User: Which surface of the YCII-related domain-containing protein from Exiguobacterium does this 63-residue minibinder cover?

Target: MMFLVTGYFNADKMNEKTDLEIDQIMATCEPYLQELYASEQVLMDMGLEASMKQLKRESHQISITDGPVTESKEVMGSAFVIEALDMEDAVRIASIHPTTQVPEAEALGWRLEIRPVHYYRERE

Starting binder: FNVMDLAPGASLEDKIYLRMKYQVFVTLRDMAEHTGDRGEAERLRERAQRYYDKAMKIVDEAN

Co-folded model of the target and the binder:
Amino acid sequence: MMFLVTGYFNADKMNEKTDLEIDQIMATCEPYLQELYASEQVLMDMGLEASMKQLKRESHQISITDGPVTESKEVMGSAFVIEALDMEDAVRIASIHPTTQVPEAEALGWRLEIRPVHYYRERE
Amino acid sequence: FNVMDLAPGASLEDKIYLRMKYQVFVTLRDMAEHTGDRGEAERLRERAQRYYDKAMKIVDEAN
Repeated sequence: MMFLVTGYFNADKMNEKTDLEIDQIMATCEPYLQELYASEQVLMDMGLEASMKQLKRESHQISITDGPVTESKEVMGSAFVIEALDMEDAVRIASIHPTTQVPEAEALGWRLEIRPVHYYRERE
Repeated sequence: FNVMDLAPGASLEDKIYLRMKYQVFVTLRDMAEHTGDRGEAERLRERAQRYYDKAMKIVDEAN
């Protein structure tokens, strides 16, 4: 089965860190990312920019706006697709990710969401 | 644009650091674009540039 994993962080908390602290956090994250990729269960991994557009139908017209879709300071910074047996296996694989493994993740507001995929289509 | 295409022959370790340094660059640049304080925005851009340069150093050494 395929699962979409989305990763979030708090932008305000990131700004509180010095470059030295960020470099130390990256060094702590590196071995977990190696383990995650070595599982060979990650089918796709994406880093995301914060720039976004919201499109919706509003007042009988298309509405297009910039900026966050919620009032929270939370930003989706990553997304990855895993192949797993079931949700329990998906949780096991996603738990390898630095978000759940490194001490600094809590202070930075890092979190993951896991959703089973019931439909996908790739262009041919 | 995929930053990984700049260093296709890099080791897994180098690719992981490339993506992490590039992600910090993007995050700091995006913060600078949304900060109203011109002094803070300039400091964030300077920090972002340092992470961009670190990422490009990995690219250069892999090529």

Model: Two binder helices cover the target's helical stretch from Asp19 to Tyr37, which mixes acidic and nonpolar side chains, and reach patches around its Met14 and Glu49. All structures and binding effects here are computed, not measured.

User: What happens to the binder with asparagine in place of Gln23 and serine in place of Asp30?

Model: The original residues hydrogen-bond to the target backbone, at Leu48 and Ala50 respectively. This variant ranks higher and becomes the current lead. Both replacements only graze the target, while binder Leu12, Val24 and Thr27 gain contacts with target Tyr37, Met14 and Ala11. Shorter side chains may let the helix settle differently, but neither mutation can be credited alone.

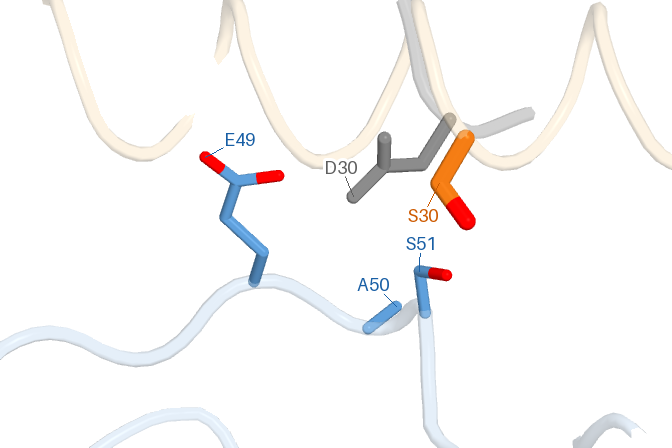
Serine (orange) in place of Asp30 (gray), with target Glu49, Ala50 and Ser51 in blue. Each close-up shows one of several predicted models, with close polar atoms joined by dashes; the discussion ignores those that don't recur across predictions.

User: And methionine in place of Arg19?

Model: Arg19 hydrogen-bonds to target Tyr37 and forms a salt bridge with Asp45. Predicted binding is weaker than for the current lead. Methionine merely brushes those residues and Leu33, though the lost polar bonds may not be the explanation.

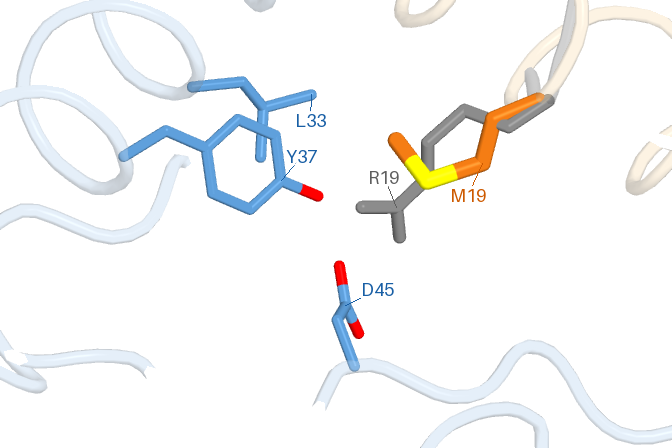
Methionine in place of Arg19, near target Leu33, Tyr37 and Asp45.

User: What about histidine in place of Tyr51?

Model: Tyr51, on the second helix, hydrogen-bonds to target Asp19 and rests against it, Ile22 and Met26. The variant ranks far lower. Histidine keeps the Asp19 contacts but loses the other two, suggesting that covering this nonpolar patch matters.

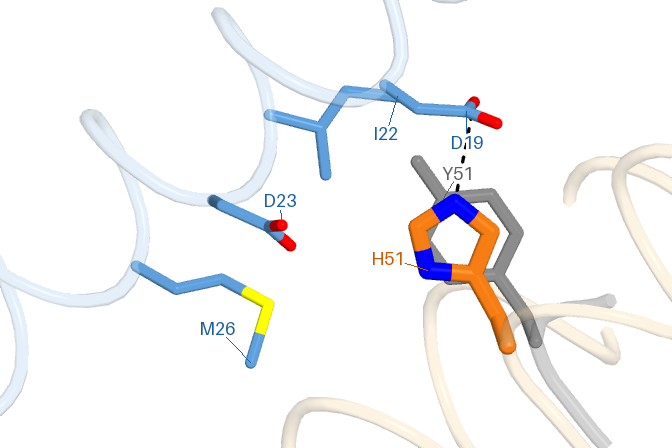
Histidine in place of Tyr51, beside target Asp19, Ile22, Asp23 and Met26.

User: How does arginine in place of Lys21 fare?

Model: Lys21 lies against target Met26. With arginine, predicted binding is much weaker. It keeps that contact and adds a salt bridge to target Glu30, but binder Tyr17 loses its packing with both. Arginine may be crowding out a useful neighbor.

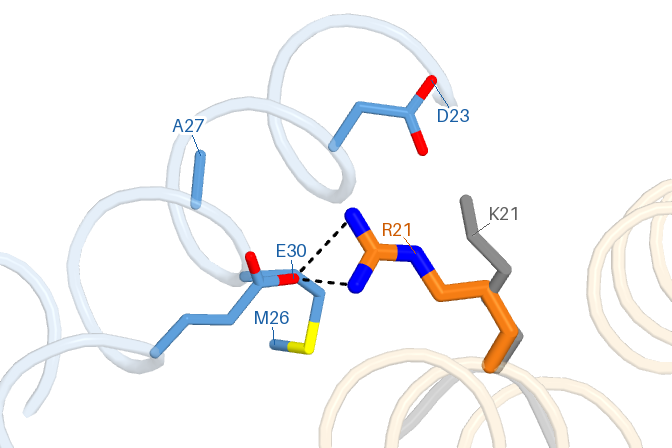
Arginine in place of Lys21, with target Asp23, Met26, Ala27 and Glu30.

User: Suppose the binder has lysine in place of Glu13 and arginine in place of Ile16?

Model: Glu13 sits against the like-charged target Glu30, and Ile16 nestles among Glu30, Leu33, Gln34 and Tyr37. The pair ranks far lower. The binder shifts, Lys13 finds no lasting partner, and Arg16 bonds to target Glu30 and Gln34 but leaves Leu33 and Tyr37. Charge pairing probably cannot replace that nonpolar packing, although the two mutations' effects are entangled.

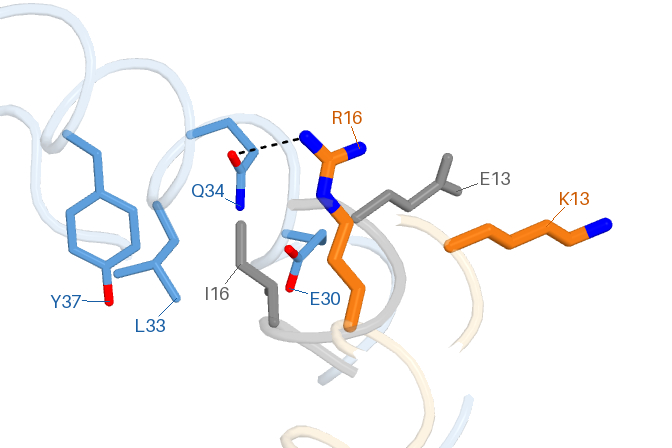
Arginine in place of Ile16 and lysine in place of Glu13, near target Glu30, Leu33, Gln34 and Tyr37.

User: What does tryptophan in place of Tyr51 do?

Model: The tyrosine covers target Asp19, Ile22 and Met26. Tryptophan ranks higher and joins the current lead. It retains those contacts, including the Asp19 hydrogen bond, and also reaches target Asp23. Its larger ring plausibly covers this helix more fully.

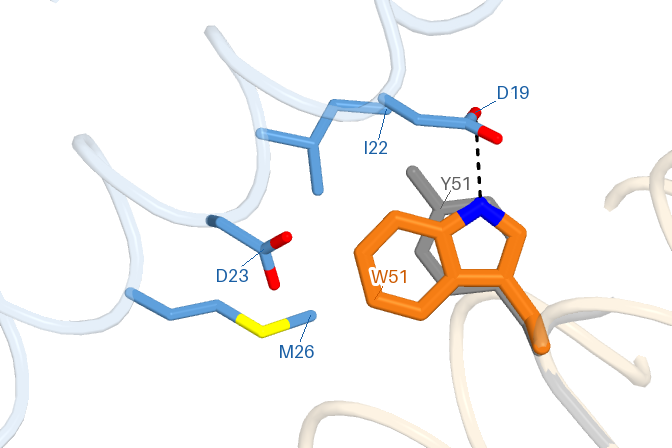
Tryptophan in place of Tyr51, with target Asp19, Ile22, Asp23 and Met26.

User: And arginine in place of Val26?

Model: Val26 touches Glu49 in a target loop. The ranking is essentially unchanged. Arginine forms a salt bridge with Glu49 while binder Arg29 loses its own, so one bridge seems simply to replace another.

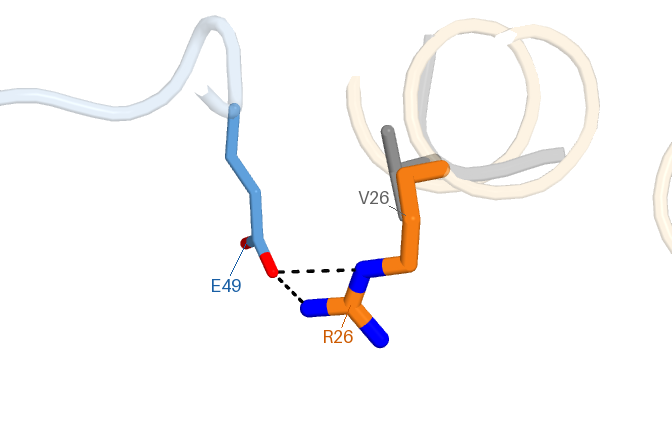
Arginine in place of Val26, beside target Glu49.

User: What of phenylalanine in place of Met20 with leucine in place of Arg50?

Model: Met20 lies across target Met26, Glu30 and Leu33, while Arg50 pairs with target Asp19. This variant ranks lower. Phenylalanine adds a contact with target Cys29, but leucine hardly reaches Asp19. Either the lost salt bridge or the ring's bulk could be responsible.

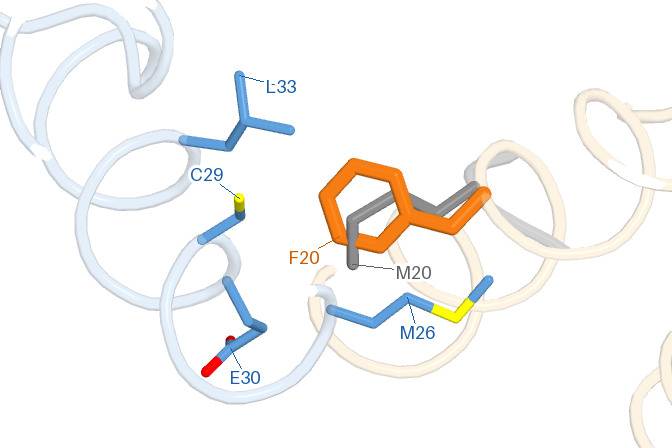
Phenylalanine in place of Met20, among target Met26, Cys29, Glu30 and Leu33.

User: How about tyrosine in place of Arg19?

Model: The arginine bonds to target Tyr37 and Asp45. Predicted binding stays about the same. Tyrosine gives up the salt bridge but hydrogen-bonds to Tyr37 and leans on it and Leu33, which may compensate.

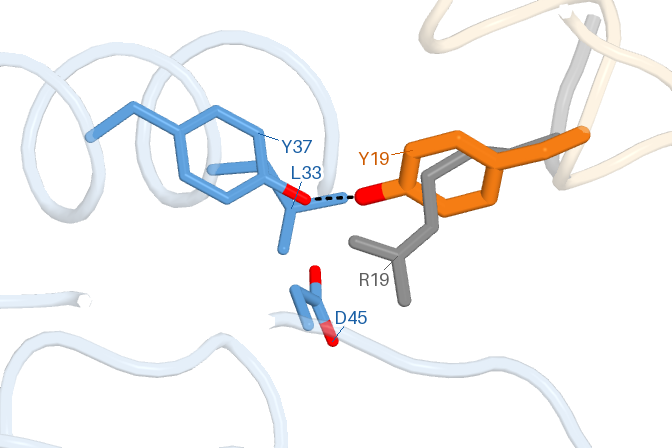
Tyrosine in place of Arg19, near target Leu33, Tyr37 and Asp45.

User: And asparagine in place of Ile16, plus arginine in place of Trp51?

Model: Ile16 contacts the target helix from Glu30 to Tyr37, and Trp51 from Asp19 to Met26. Predicted binding is far weaker. The binder moves, with Asn16 only skimming the target and Arg51 bridging to target Asp23 but leaving Ile22 and Met26. Losing nonpolar packing at both sites is the likely cause, in unknown shares.

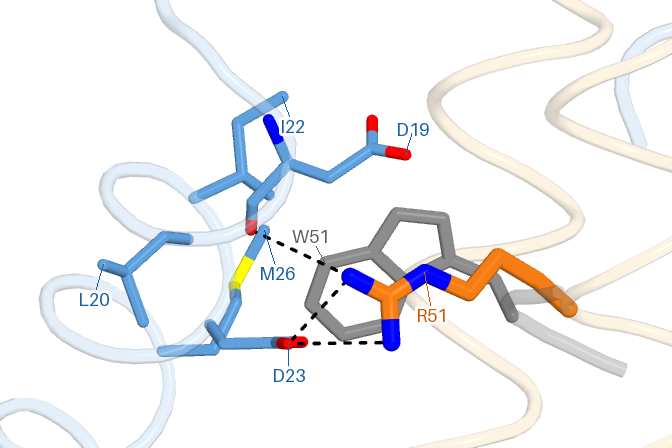
Arginine in place of Trp51, with target Asp19, Ile22, Asp23 and Met26.

User: What happens with glycine in place of Leu44?

Model: Leu44 only grazes target Asn15. The mutation ranks lower. Glycine makes no stable contact, and some packing elsewhere disappears, including binder Leu28 against target Met14. Its flexibility may loosen the second helix.

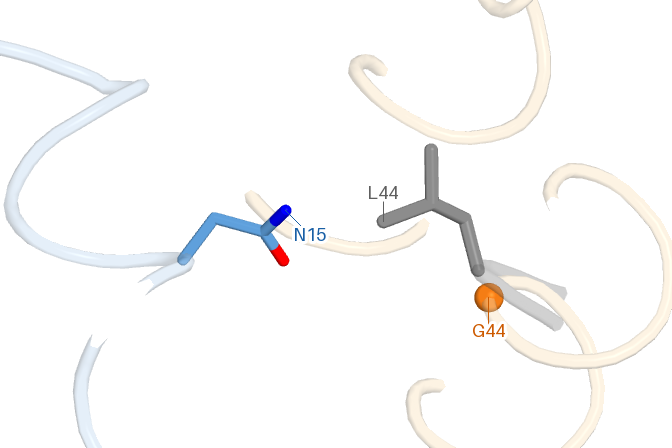
Glycine in place of Leu44, near target Asn15.

User: And phenylalanine in place of Val24?

Model: Val24, on the first helix, touches target Met14 and Met26. Predicted binding is stronger, making this variant the current lead. The ring spans target Met14 and Ile22, and seems to fill that nonpolar patch better, even though binder Thr27 and Leu28 lose contact with Met14.

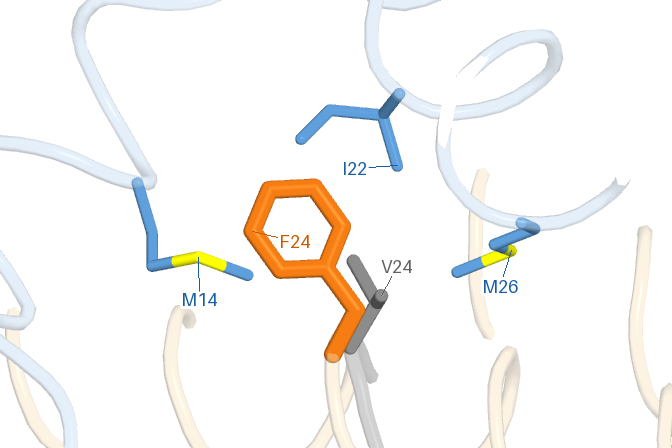
Phenylalanine in place of Val24, among target Met14, Ile22 and Met26.

User: How does tryptophan in place of Arg47 compare?

Model: Arg47 hydrogen-bonds to target Asn15 and the backbone of Asn15 and Lys17, and forms a salt bridge with Asp19. Tryptophan ranks lower. It rests on Asn15 and hydrogen-bonds to Asp19, but its single donor probably cannot reproduce arginine's network.

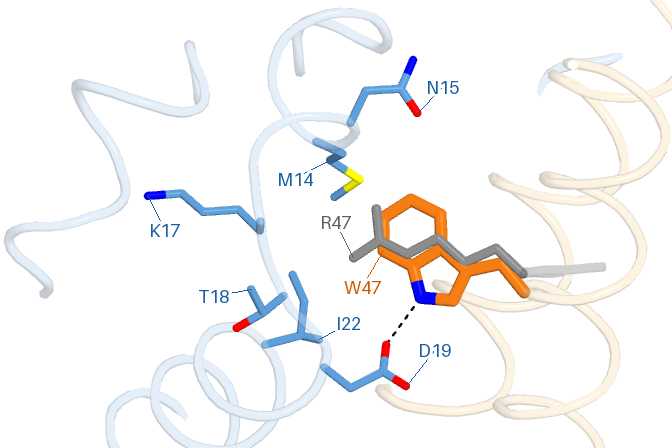
Tryptophan in place of Arg47, with target residues including Asn15, Lys17 and Asp19.

User: What about leucine in place of Ile16?

Model: Ile16 fits among target Glu30, Leu33, Gln34 and Tyr37. The variant ranks about level with the current lead. Leucine meets the same residues, so the site appears to accept either shape of nonpolar side chain.

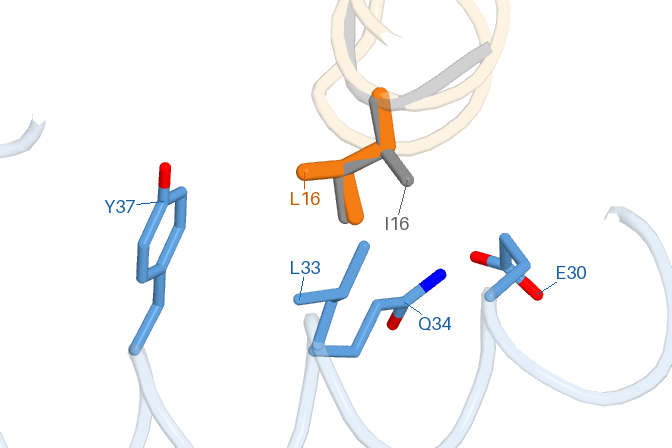
Leucine in place of Ile16, among target Glu30, Leu33, Gln34 and Tyr37.

User: And lysine in place of Arg29?

Model: Arg29 forms a salt bridge with target Glu49. Predicted binding hardly changes. Lysine has no persistent target contact, which suggests that the bridge contributes little.

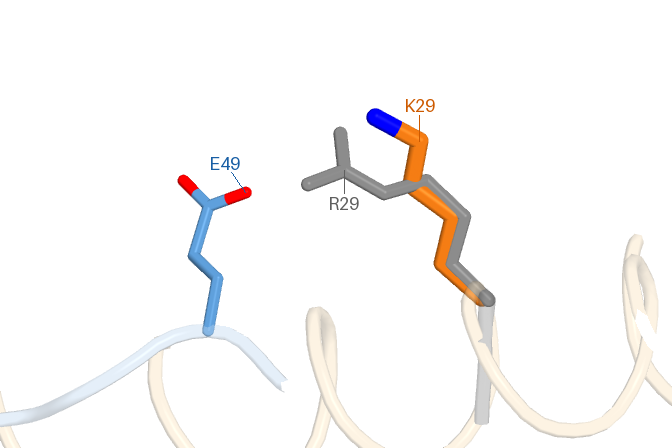
Lysine in place of Arg29, near target Glu49.

User: What does serine in place of Arg47 do?

Model: The arginine links target Asn15, Lys17 and Asp19. This variant ranks much lower. Serine holds none of them, the binder shifts, and its Met31 leaves target Ala11, Asp12 and Asn15. Arg47 therefore seems to help position this end of the binder.

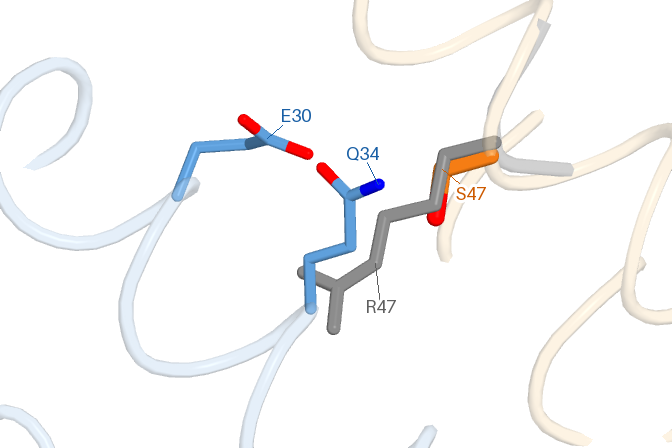
Serine in place of Arg47, with the old binder laid onto the new pose and target Glu30 and Gln34 drawn.

User: How about tyrosine in place of Lys21 with valine in place of Phe24?

Model: Lys21 touches target Met26, and Phe24 touches target Met14 and Ile22. Together the mutations weaken predicted binding. Tyrosine keeps Met26, while valine trades Ile22 for Met26. Undoing the earlier phenylalanine gain could explain this, leaving tyrosine's own effect unknown.

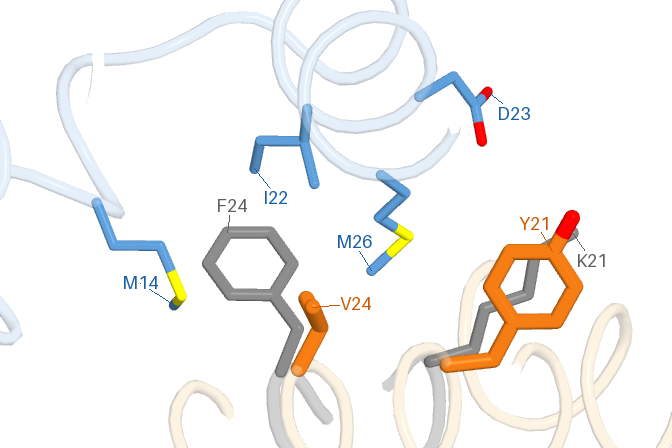
Valine in place of Phe24 and tyrosine in place of Lys21, near target Met14, Ile22, Asp23 and Met26.

User: And tyrosine in place of Leu44?

Model: The leucine has just a glancing contact with target Asn15. Tyrosine ranks lower. It lies against Asn15 and hydrogen-bonds to it, while binder Met31 loses target Asp12. These contacts do not clearly explain the drop.

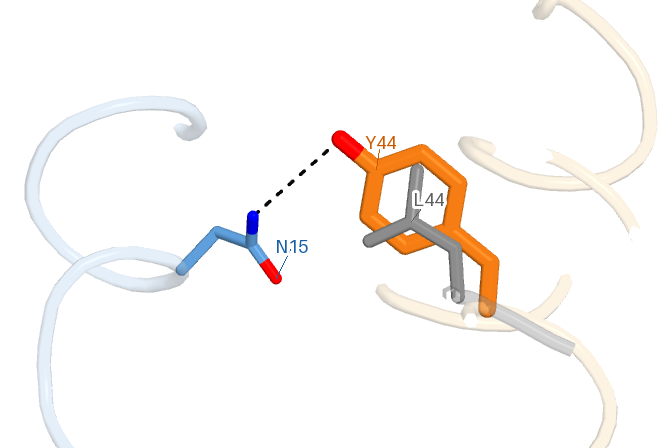
Tyrosine in place of Leu44, beside target Asn15.

User: What happens with glycine in place of Arg19 and aspartate in place of Lys54?

Model: Arg19 bonds to target Tyr37 and Asp45, and Lys54 pairs with target Asp23. The ranking stays about the same. Glycine loses those contacts and aspartate faces a like charge, while binder Lys21 takes up a bridge to Asp23. That may compensate, or the original bridges may matter little. Either way, lost bonds alone seem not to explain methionine's result at position 19.

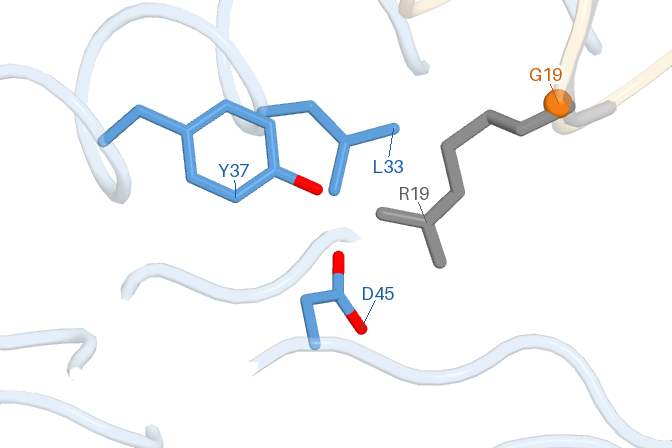
Glycine in place of Arg19, near target Leu33, Tyr37 and Asp45.

User: Which design is best overall?

Model: It is the current lead, with asparagine in place of Gln23, phenylalanine in place of Val24, serine in place of Asp30 and tryptophan in place of Tyr51. It ranks far higher than the start, and its interface is predicted with confidence.

Final binder: FNVMDLAPGASLEDKIYLRMKYNFFVTLRSMAEHTGDRGEAERLRERAQRWYDKAMKIVDEAN

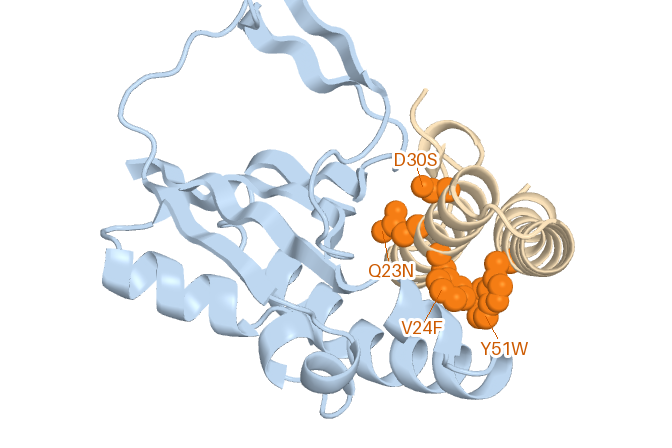
The final complex, with the target pale blue, the binder pale orange and side chains that differ from the start as orange spheres.

User: So what does this target want from a binder?

Model: The predictions favor large aromatic rings over target Met14, Ile22 and Met26, supplied by binder Phe24 and Trp51. They also favor arginine at binder position 47, bonding to target Asn15, Lys17 and Asp19, and isoleucine or leucine at 16, against target Leu33 and Tyr37. Asparagine at 23 and serine at 30 are favored as a pair, lysine is preferred to arginine at 21, and leucine to glycine or tyrosine at 44.

Binder positions 26 and 29 tolerate the changes tried, as does 19, methionine aside. The predictions argue against shrinking the side chains at 47 or 51, and against trading nonpolar packing for salt bridges, however acidic the target surface looks.